Substitutions in a minibinder modelled against a YaeF/YiiX amidase

The target was a permuted papain-like amidase of the YaeF/YiiX (C92) family from Acetoanaerobium: MKQQYIYLVFTKTGTWLSRTLNFFENSDYIHVSLGLDNPLNNLYSFGRTNPSNPFSGGFVVEDLSEGIYKRFEDTSLCIYRLKVTEKQYYILRKKISPFIISKHSYRYNFIGLFGLWFNLPVNRSFHFFCSQFVSLALTQAGIYRPQKAFGLIKPCDLLQIKALELVYKGTIKSYINEKSYAIEA

The starting binder was a 93-residue minibinder: QKEKLLKILRQLVKHLINFMEDKDEKEFFEFLKKNLGEDEAKELMKEAKEFVKKVHKAEDDDDDDDEDNAFAFFAQAFKLLAKIFLAIVRKRQ

Co-folded model of the target and the binder:
């Protein structure tokens, strides 16, 4: 029997931004991305992973060994996997496809992040922040049942998914040195 | 009294969010007028309009290297909110 998995990849920045904004109380992860493939070199999310500039960009396809992650190798990294059905996996891929094809039509939801600070959900067409995007995609694929409006979902809320299985916890640097061994299926 | 101020803060945030989305400009101005009087509301509305222009420029982003503008946007949003709220607090004393 072939087991189908998807991955949730959480990162925590150098902490100054998260603590300054007080969005993510204590050691909370600031960024979440969705991985469908093994190895995890195509991570889907919104925003730039630059902790000093969380409001730039839009839809991104990230690689843990490149870009902003290479500059912040000491950042905390947590990788979870979720067992999904083949149907759920297929639907999830189809849901992400328009974001890839029409990448330039999607923008970062800066106003939504501001609203999240005040516990006010803001849904804007073609605008998302990272956890808003991931939670919506998982919900539409039938993998996740949101307990809040999508504009209020933080990375820490996604950590509460009971079916998550820990794959890796450590720094990005350590993960890159150990790559592939933790993700082998 | 804290409860009244918290309610006003929440209303202000809602108005500012709508205004940043190009919605309900008249209602935002009427909220400012009600709480601050016409002269101060006009001054703050001018400042808010300038800020919204920056928001729309950030969302139309033709320049990927503009990290300072993104940080300035967030700081300016909180500065504008704080300025308006503190003005309202002063008027209610």
């Amino acid at each position: 029997m072939k087991q189908q998995y998807i991955y949730l990849v959480f990162t925590k920045t150098g902490t100054w931004l998260s603590r300054t904004l007080n969005f993510f109380e204590n050691s909370d992860y600031i960024h979440v991305s969705l991985g469908l493939d093994n190895p995890l070199n195509n991570l889907y999310s919104f925003g730039r992973t630059n902790p000093s500039n969380p409001f730039s960009g839009g839809f991104v396809v990230e690689d843990l060994s490149e870009g902003i992650y290479k500059r912040f190798e000491d950042t905390s990294l947590c990788i979870y996997r979720l067992k999904v059905t083949e149907k759920q996996y297929y639907i999830l891929r189809k849901k992400i496809s328009p974001f890839i094809i029409s990448k330039h039509s999607y923008r970062y939801n800066f106003i939504g992040l501001f609203g999240l600070w005040f516990n006010l959900p803001v849904n804007r067409s073609f605008h998302f922040f990272c956890s808003q995007f991931v939670s919506l995609a998982l919900t539409q694929a039938g993998i996740y049942r949101p307990q809040k409006a999508f504009g209020l979902i933080k990375p820490c809320d996604l950590l509460q998914i009971k079916a998550l299985e820990l794959v890796y916890k450590g720094t990005i640097k350590s993960y890159i040195n150990e790559k592939s061994y933790a993700i082998e299926a | 009294q804290k409860e009244k101020l918290l309610k006003i803060l929440r209303q202000l945030v809602k108005h500012l969010i709508n205004f940043m989305e190009d919605k309900d400009e008249k209602e935002f101005f009427e909220f400012l007028k009600k709480n601050l009087g016409e002269d101060e509301a006009k001054e703050l509305m001018k400042e808010a309009k300038e800020f919204v222009k920056k928001v729309h420029k950030a969302e139309d982003d033709d320049d990927d290297d503009d990290e300072d503008n993104a940080f300035a946007f967030f700081a300016q949003a909180f500065k504008l909110l704080a300025k308006i709220f503190l003005a309202i607090v002063r008027k209610r004393q």

The site centred on a hydrophobic, largely helical stretch of the target comprising Phe110, Ile111, Phe114, Trp117 and Phe118. Neighbouring target loops supplied Phe55, Leu120, Val122, Arg107 and Arg124. The starting binder covered this surface mainly with helices 1 and 4. All structures, and every gain, loss or neutral effect described here, were computed rather than measured.

The first design introduced p.Leu9His, and predicted affinity increased. Leu9, in binder helix 1, had made no consistent contact, whereas histidine reached target Phe118. Pairing the two rings may have outweighed the loss of contact between binder Ile17 and target Val122. This design became the running best.

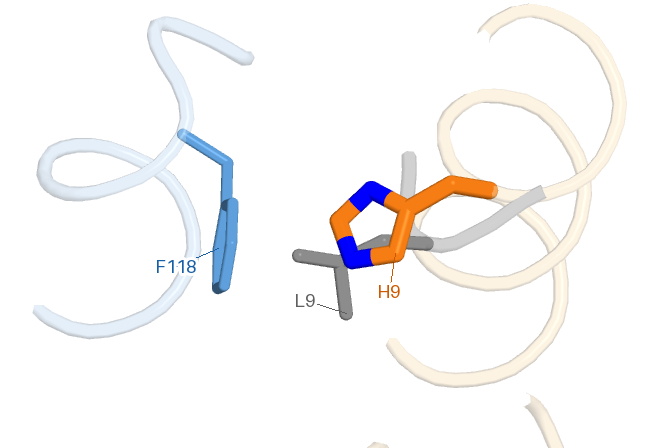
The p.Leu9His substitution beside target Phe118, with the old side chain gray, the new one orange and target residues blue. Dashes in these pictures mark polar contacts in a single prediction; the description keeps to bonds found in a majority of the models.

In helix 4, p.Glu67Phe was computed to be favorable. Glutamate had rested against target Pro54, but phenylalanine found no lasting partner, so the contacts did not explain the gain. The substitution was carried forward.

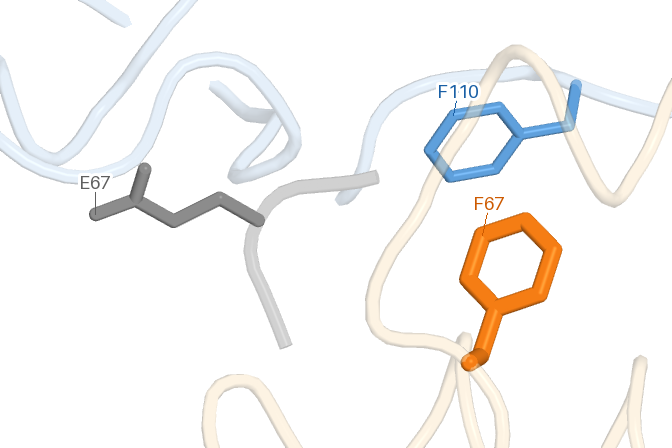
The p.Glu67Phe substitution and target Phe110, with the old binder overlaid on the new pose.

The predicted effect of p.Asn69Asp was neutral. This helix 4 position shifted its contact from target Phe55 to Pro54, apparently tolerating a charged side chain of similar size. The running best was unchanged.

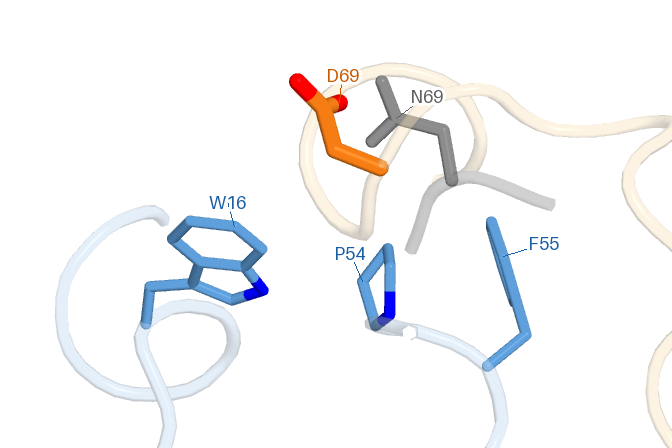
The p.Asn69Asp substitution with target Trp16, Pro54 and Phe55.

Next, p.Phe78Met was predicted to diminish binding. From helix 4, Phe78 had touched target Phe114, Trp117 and Phe118. Methionine no longer reached Trp117, and binder Glu59 lost contact with target Phe110. A flexible chain probably filled this aromatic cluster less well than a broad ring, and Phe78 was retained.

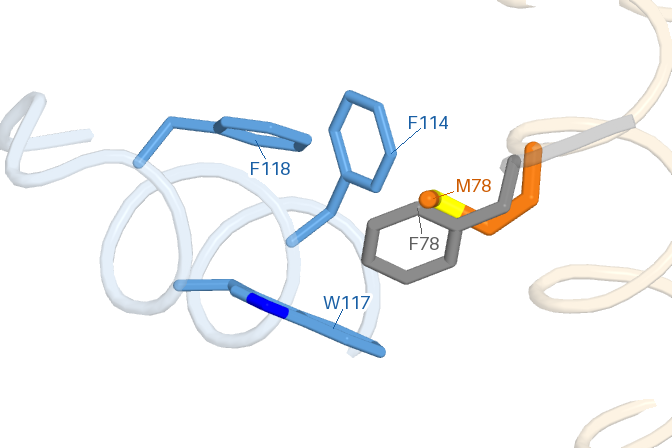
The p.Phe78Met substitution with target Phe114, Trp117 and Phe118.

A design combining p.Ala70Gly and p.Phe78Leu was less likely to bind, by the model. Ala70, in helix 4, had lain against target Leu17, while glycine only grazed Leu17 and Pro54. Leucine kept the aromatic partners of Phe78, although binder Glu59 again lost target Phe110. Either the helix-weakening glycine or the smaller leucine could have been responsible, and neither was kept.

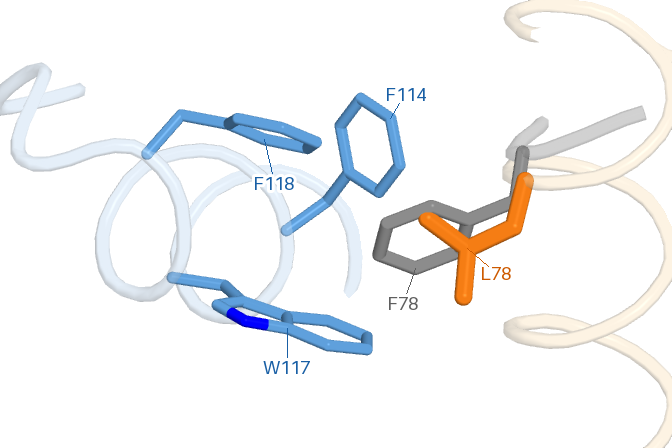
The p.Phe78Leu substitution with target Phe114, Trp117 and Phe118.

With p.Ile17Ala and p.Phe78Asn together, predicted affinity decreased sharply. Ile17, in helix 1, had contacted target Phe114 and Leu120, and Phe78 had occupied the aromatic cluster. The variant could not be placed reliably on the target. Both substitutions removed hydrophobic bulk, a plausible cause, but their effects could not be separated. The pair was discarded.

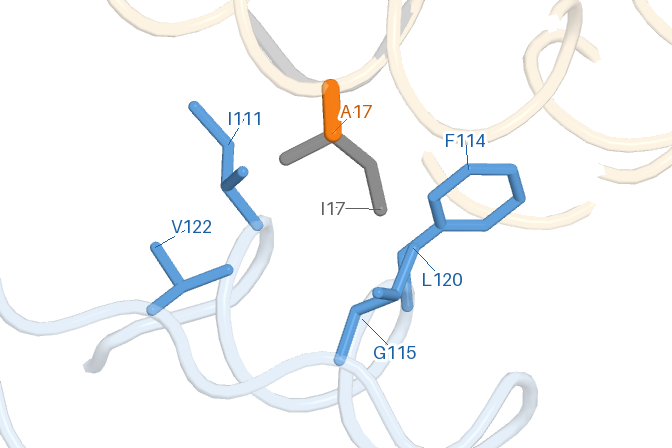
The p.Ile17Ala substitution overlaid on the earlier pose, with target Ile111, Phe114, Gly115, Leu120 and Val122.

The predicted effect of p.Leu16Gln was strongly negative. Leu16, in helix 1, had leaned on target Phe114, and glutamine left the binding arrangement uncertain. A polar amide may have been costly to bury there, or may have disturbed the binder's own core. Leucine stayed.

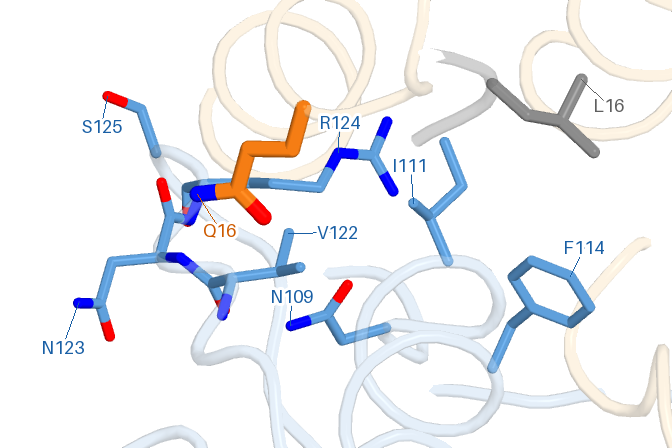
The p.Leu16Gln substitution overlaid on the earlier pose, with nearby target residues including Ile111, Phe114 and Val122.

The helix 4 pair p.Asn69Met and p.Phe73Ile was computed to be highly unfavorable. Asn69 had touched target Phe55, and Phe73 had met target Phe110. Neither replacement held a contact, and binder Ala70 also parted from target Leu17. This part of the helix appeared to have loosened, though neither substitution could be blamed alone. The running best stood.

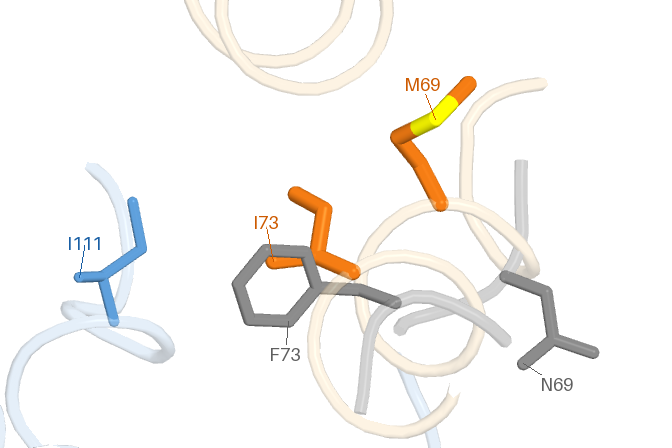
The p.Phe73Ile and p.Asn69Met substitutions and target Ile111, with the old binder overlaid on the new pose.

In helix 3, p.Ala58Phe was predicted to boost binding. Neither residue touched the target consistently, but binder Glu21 gained contact with target Ile111. The benefit may therefore have been indirect, with the larger side chain adjusting how the helices sat. This design became the running best.

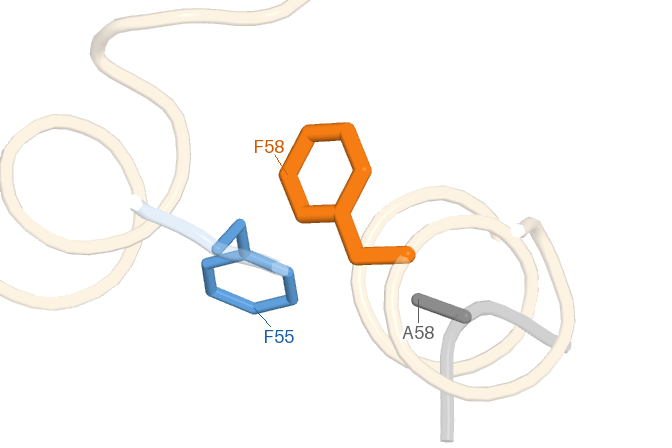
The p.Ala58Phe substitution with target Phe55.

Predicted affinity decreased steeply with p.Ala77Arg. Ala77, in helix 4, had sat against target Phe114, and the arginine variant yielded no dependable model of the complex. A long, charged side chain probably could not fit where a methyl group had met the ring. Alanine was kept.

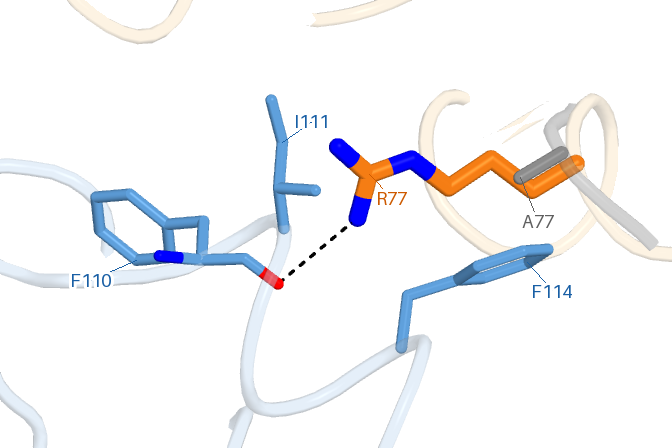
The p.Ala77Arg substitution with target Phe110, Ile111 and Phe114.

For p.Asn69Trp, the predicted effect was negative. Asn69 had no regular target partner in the running best at this stage, whereas tryptophan reached target Phe110, as did binder Ala70. These added contacts did not account for the decline, and the substitution was dropped.

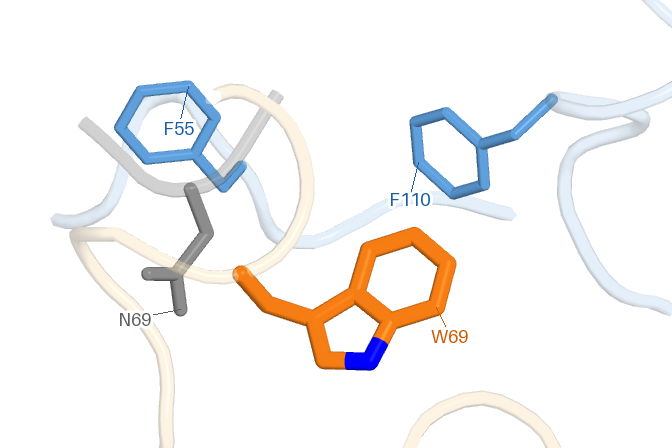
The p.Asn69Trp substitution with target Phe55 and Phe110.

The design carrying p.Phe67Tyr was less likely to bind, by the model. Tyrosine touched target Pro54, which phenylalanine had not. The earlier Glu67 had also touched Pro54 and also fared worse than phenylalanine, suggesting that this contact offered little. Phe67 remained.

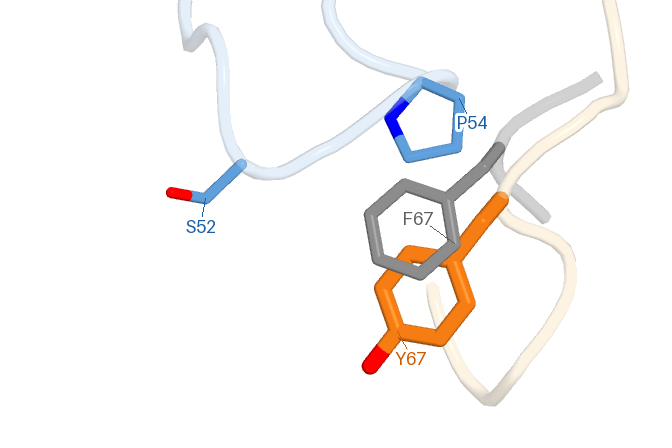
The p.Phe67Tyr substitution with target Ser52 and Pro54.

Together, p.Glu21Leu and p.Asp62Tyr increased predicted affinity. In helix 1, leucine preserved the contacts of Glu21 with target Ile111 and Arg124, presenting a nonpolar surface that plausibly suited Ile111. In the loop after helix 3, Asp62 had only brushed target Arg107, whereas tyrosine settled against target Ser56 and Phe110. Either could have contributed, and both entered the running best.

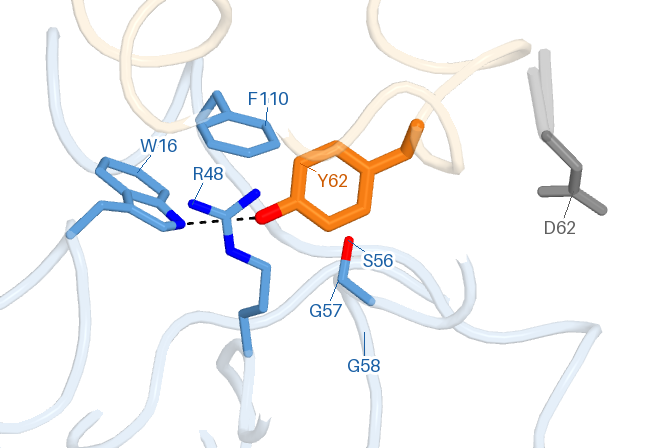
The p.Asp62Tyr substitution with nearby target residues including Arg48, Ser56 and Phe110, with the old binder overlaid on the new pose.

On its own, p.Phe73Ile was computed to be unfavorable. Phe73 had engaged target Phe110 and Ile111; isoleucine held neither, and binder Val55 also lost target Ile111. New hydrogen bonds from binder Asp64 and Asp65 to target Thr49 and Asn50, respectively, did not compensate. The shorter, branched side chain apparently lacked the ring's reach, and Phe73 was retained.

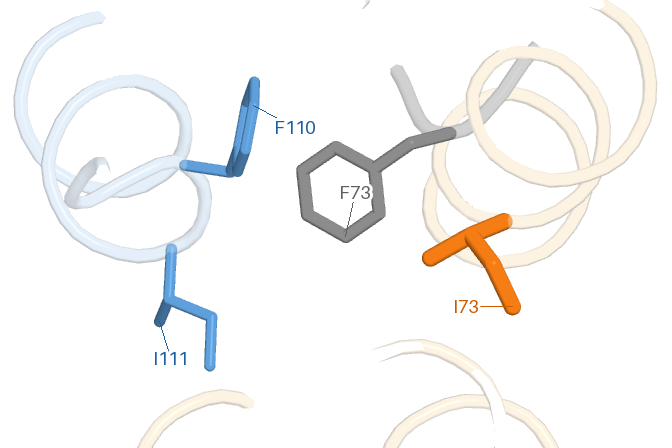
The p.Phe73Ile substitution with target Phe110 and Ile111.

Combining p.Tyr62Asp with p.Phe67Asp left predicted affinity about the same. Position 62 exchanged its contacts with target Ser56 and Phe110 for a salt bridge to target Arg107. Asp67 formed a backbone hydrogen bond with target Asn53, where phenylalanine had lacked a partner, and binder Glu59 gained one with Arg107. These polar interactions may have offset the loss of the rings. The running best was not replaced.

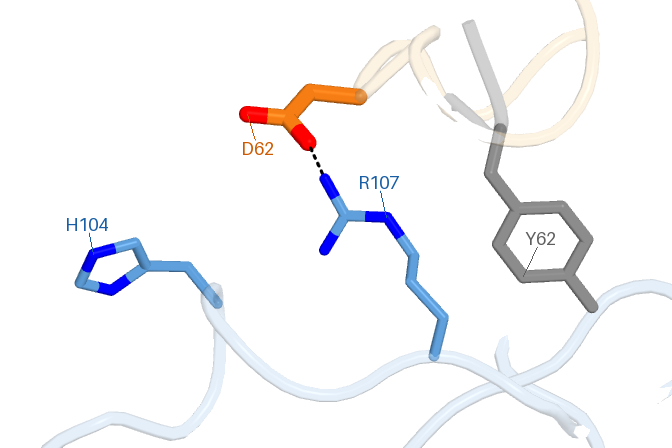
The p.Tyr62Asp substitution and target His104 and Arg107, with the old binder overlaid on the new pose.

The best design overall carried p.Leu9His, p.Glu21Leu, p.Ala58Phe, p.Asp62Tyr and p.Glu67Phe. It was predicted to bind far better than the starting binder, and its interface was modelled with confidence. Its sequence was: QKEKLLKIHRQLVKHLINFMLDKDEKEFFEFLKKNLGEDEAKELMKEAKEFVKKVHKFEDDYDDDDFDNAFAFFAQAFKLLAKIFLAIVRKRQ

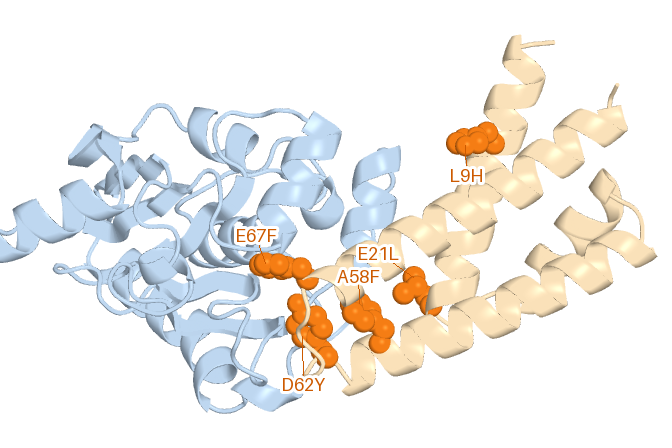
The final complex, with the target pale blue, the binder pale orange and side chains that differ from the start shown as orange spheres.

Overall, the predictions favored a close hydrophobic fit around target Phe114, provided by binder Leu16, Ile17, Met20, Phe74, Ala77 and Phe78. They favored a nonpolar side chain at binder position 16, a small one at 77, and aromatic rings at 78, facing target Phe114, Trp117 and Phe118, and at 73, facing target Phe110 and Ile111. Binder His9, Val13 and Leu81 covered target Phe118, while binder Arg10 formed a hydrogen bond to its backbone.

At the rim, the predictions favored phenylalanine at binder position 58, which contacted target Phe110 in the final model, and Leu21 together with Tyr62. Binder Glu59 formed a salt bridge with target Arg124. Phenylalanine was preferred to glutamate or tyrosine at binder position 67, although aspartates at 62 and 67 together did about as well as the rings. The predictions argued against polar or charged side chains facing target Phe114, against replacing the rings at binder positions 73 and 78, and against adding bulk at position 69 merely to gain contact.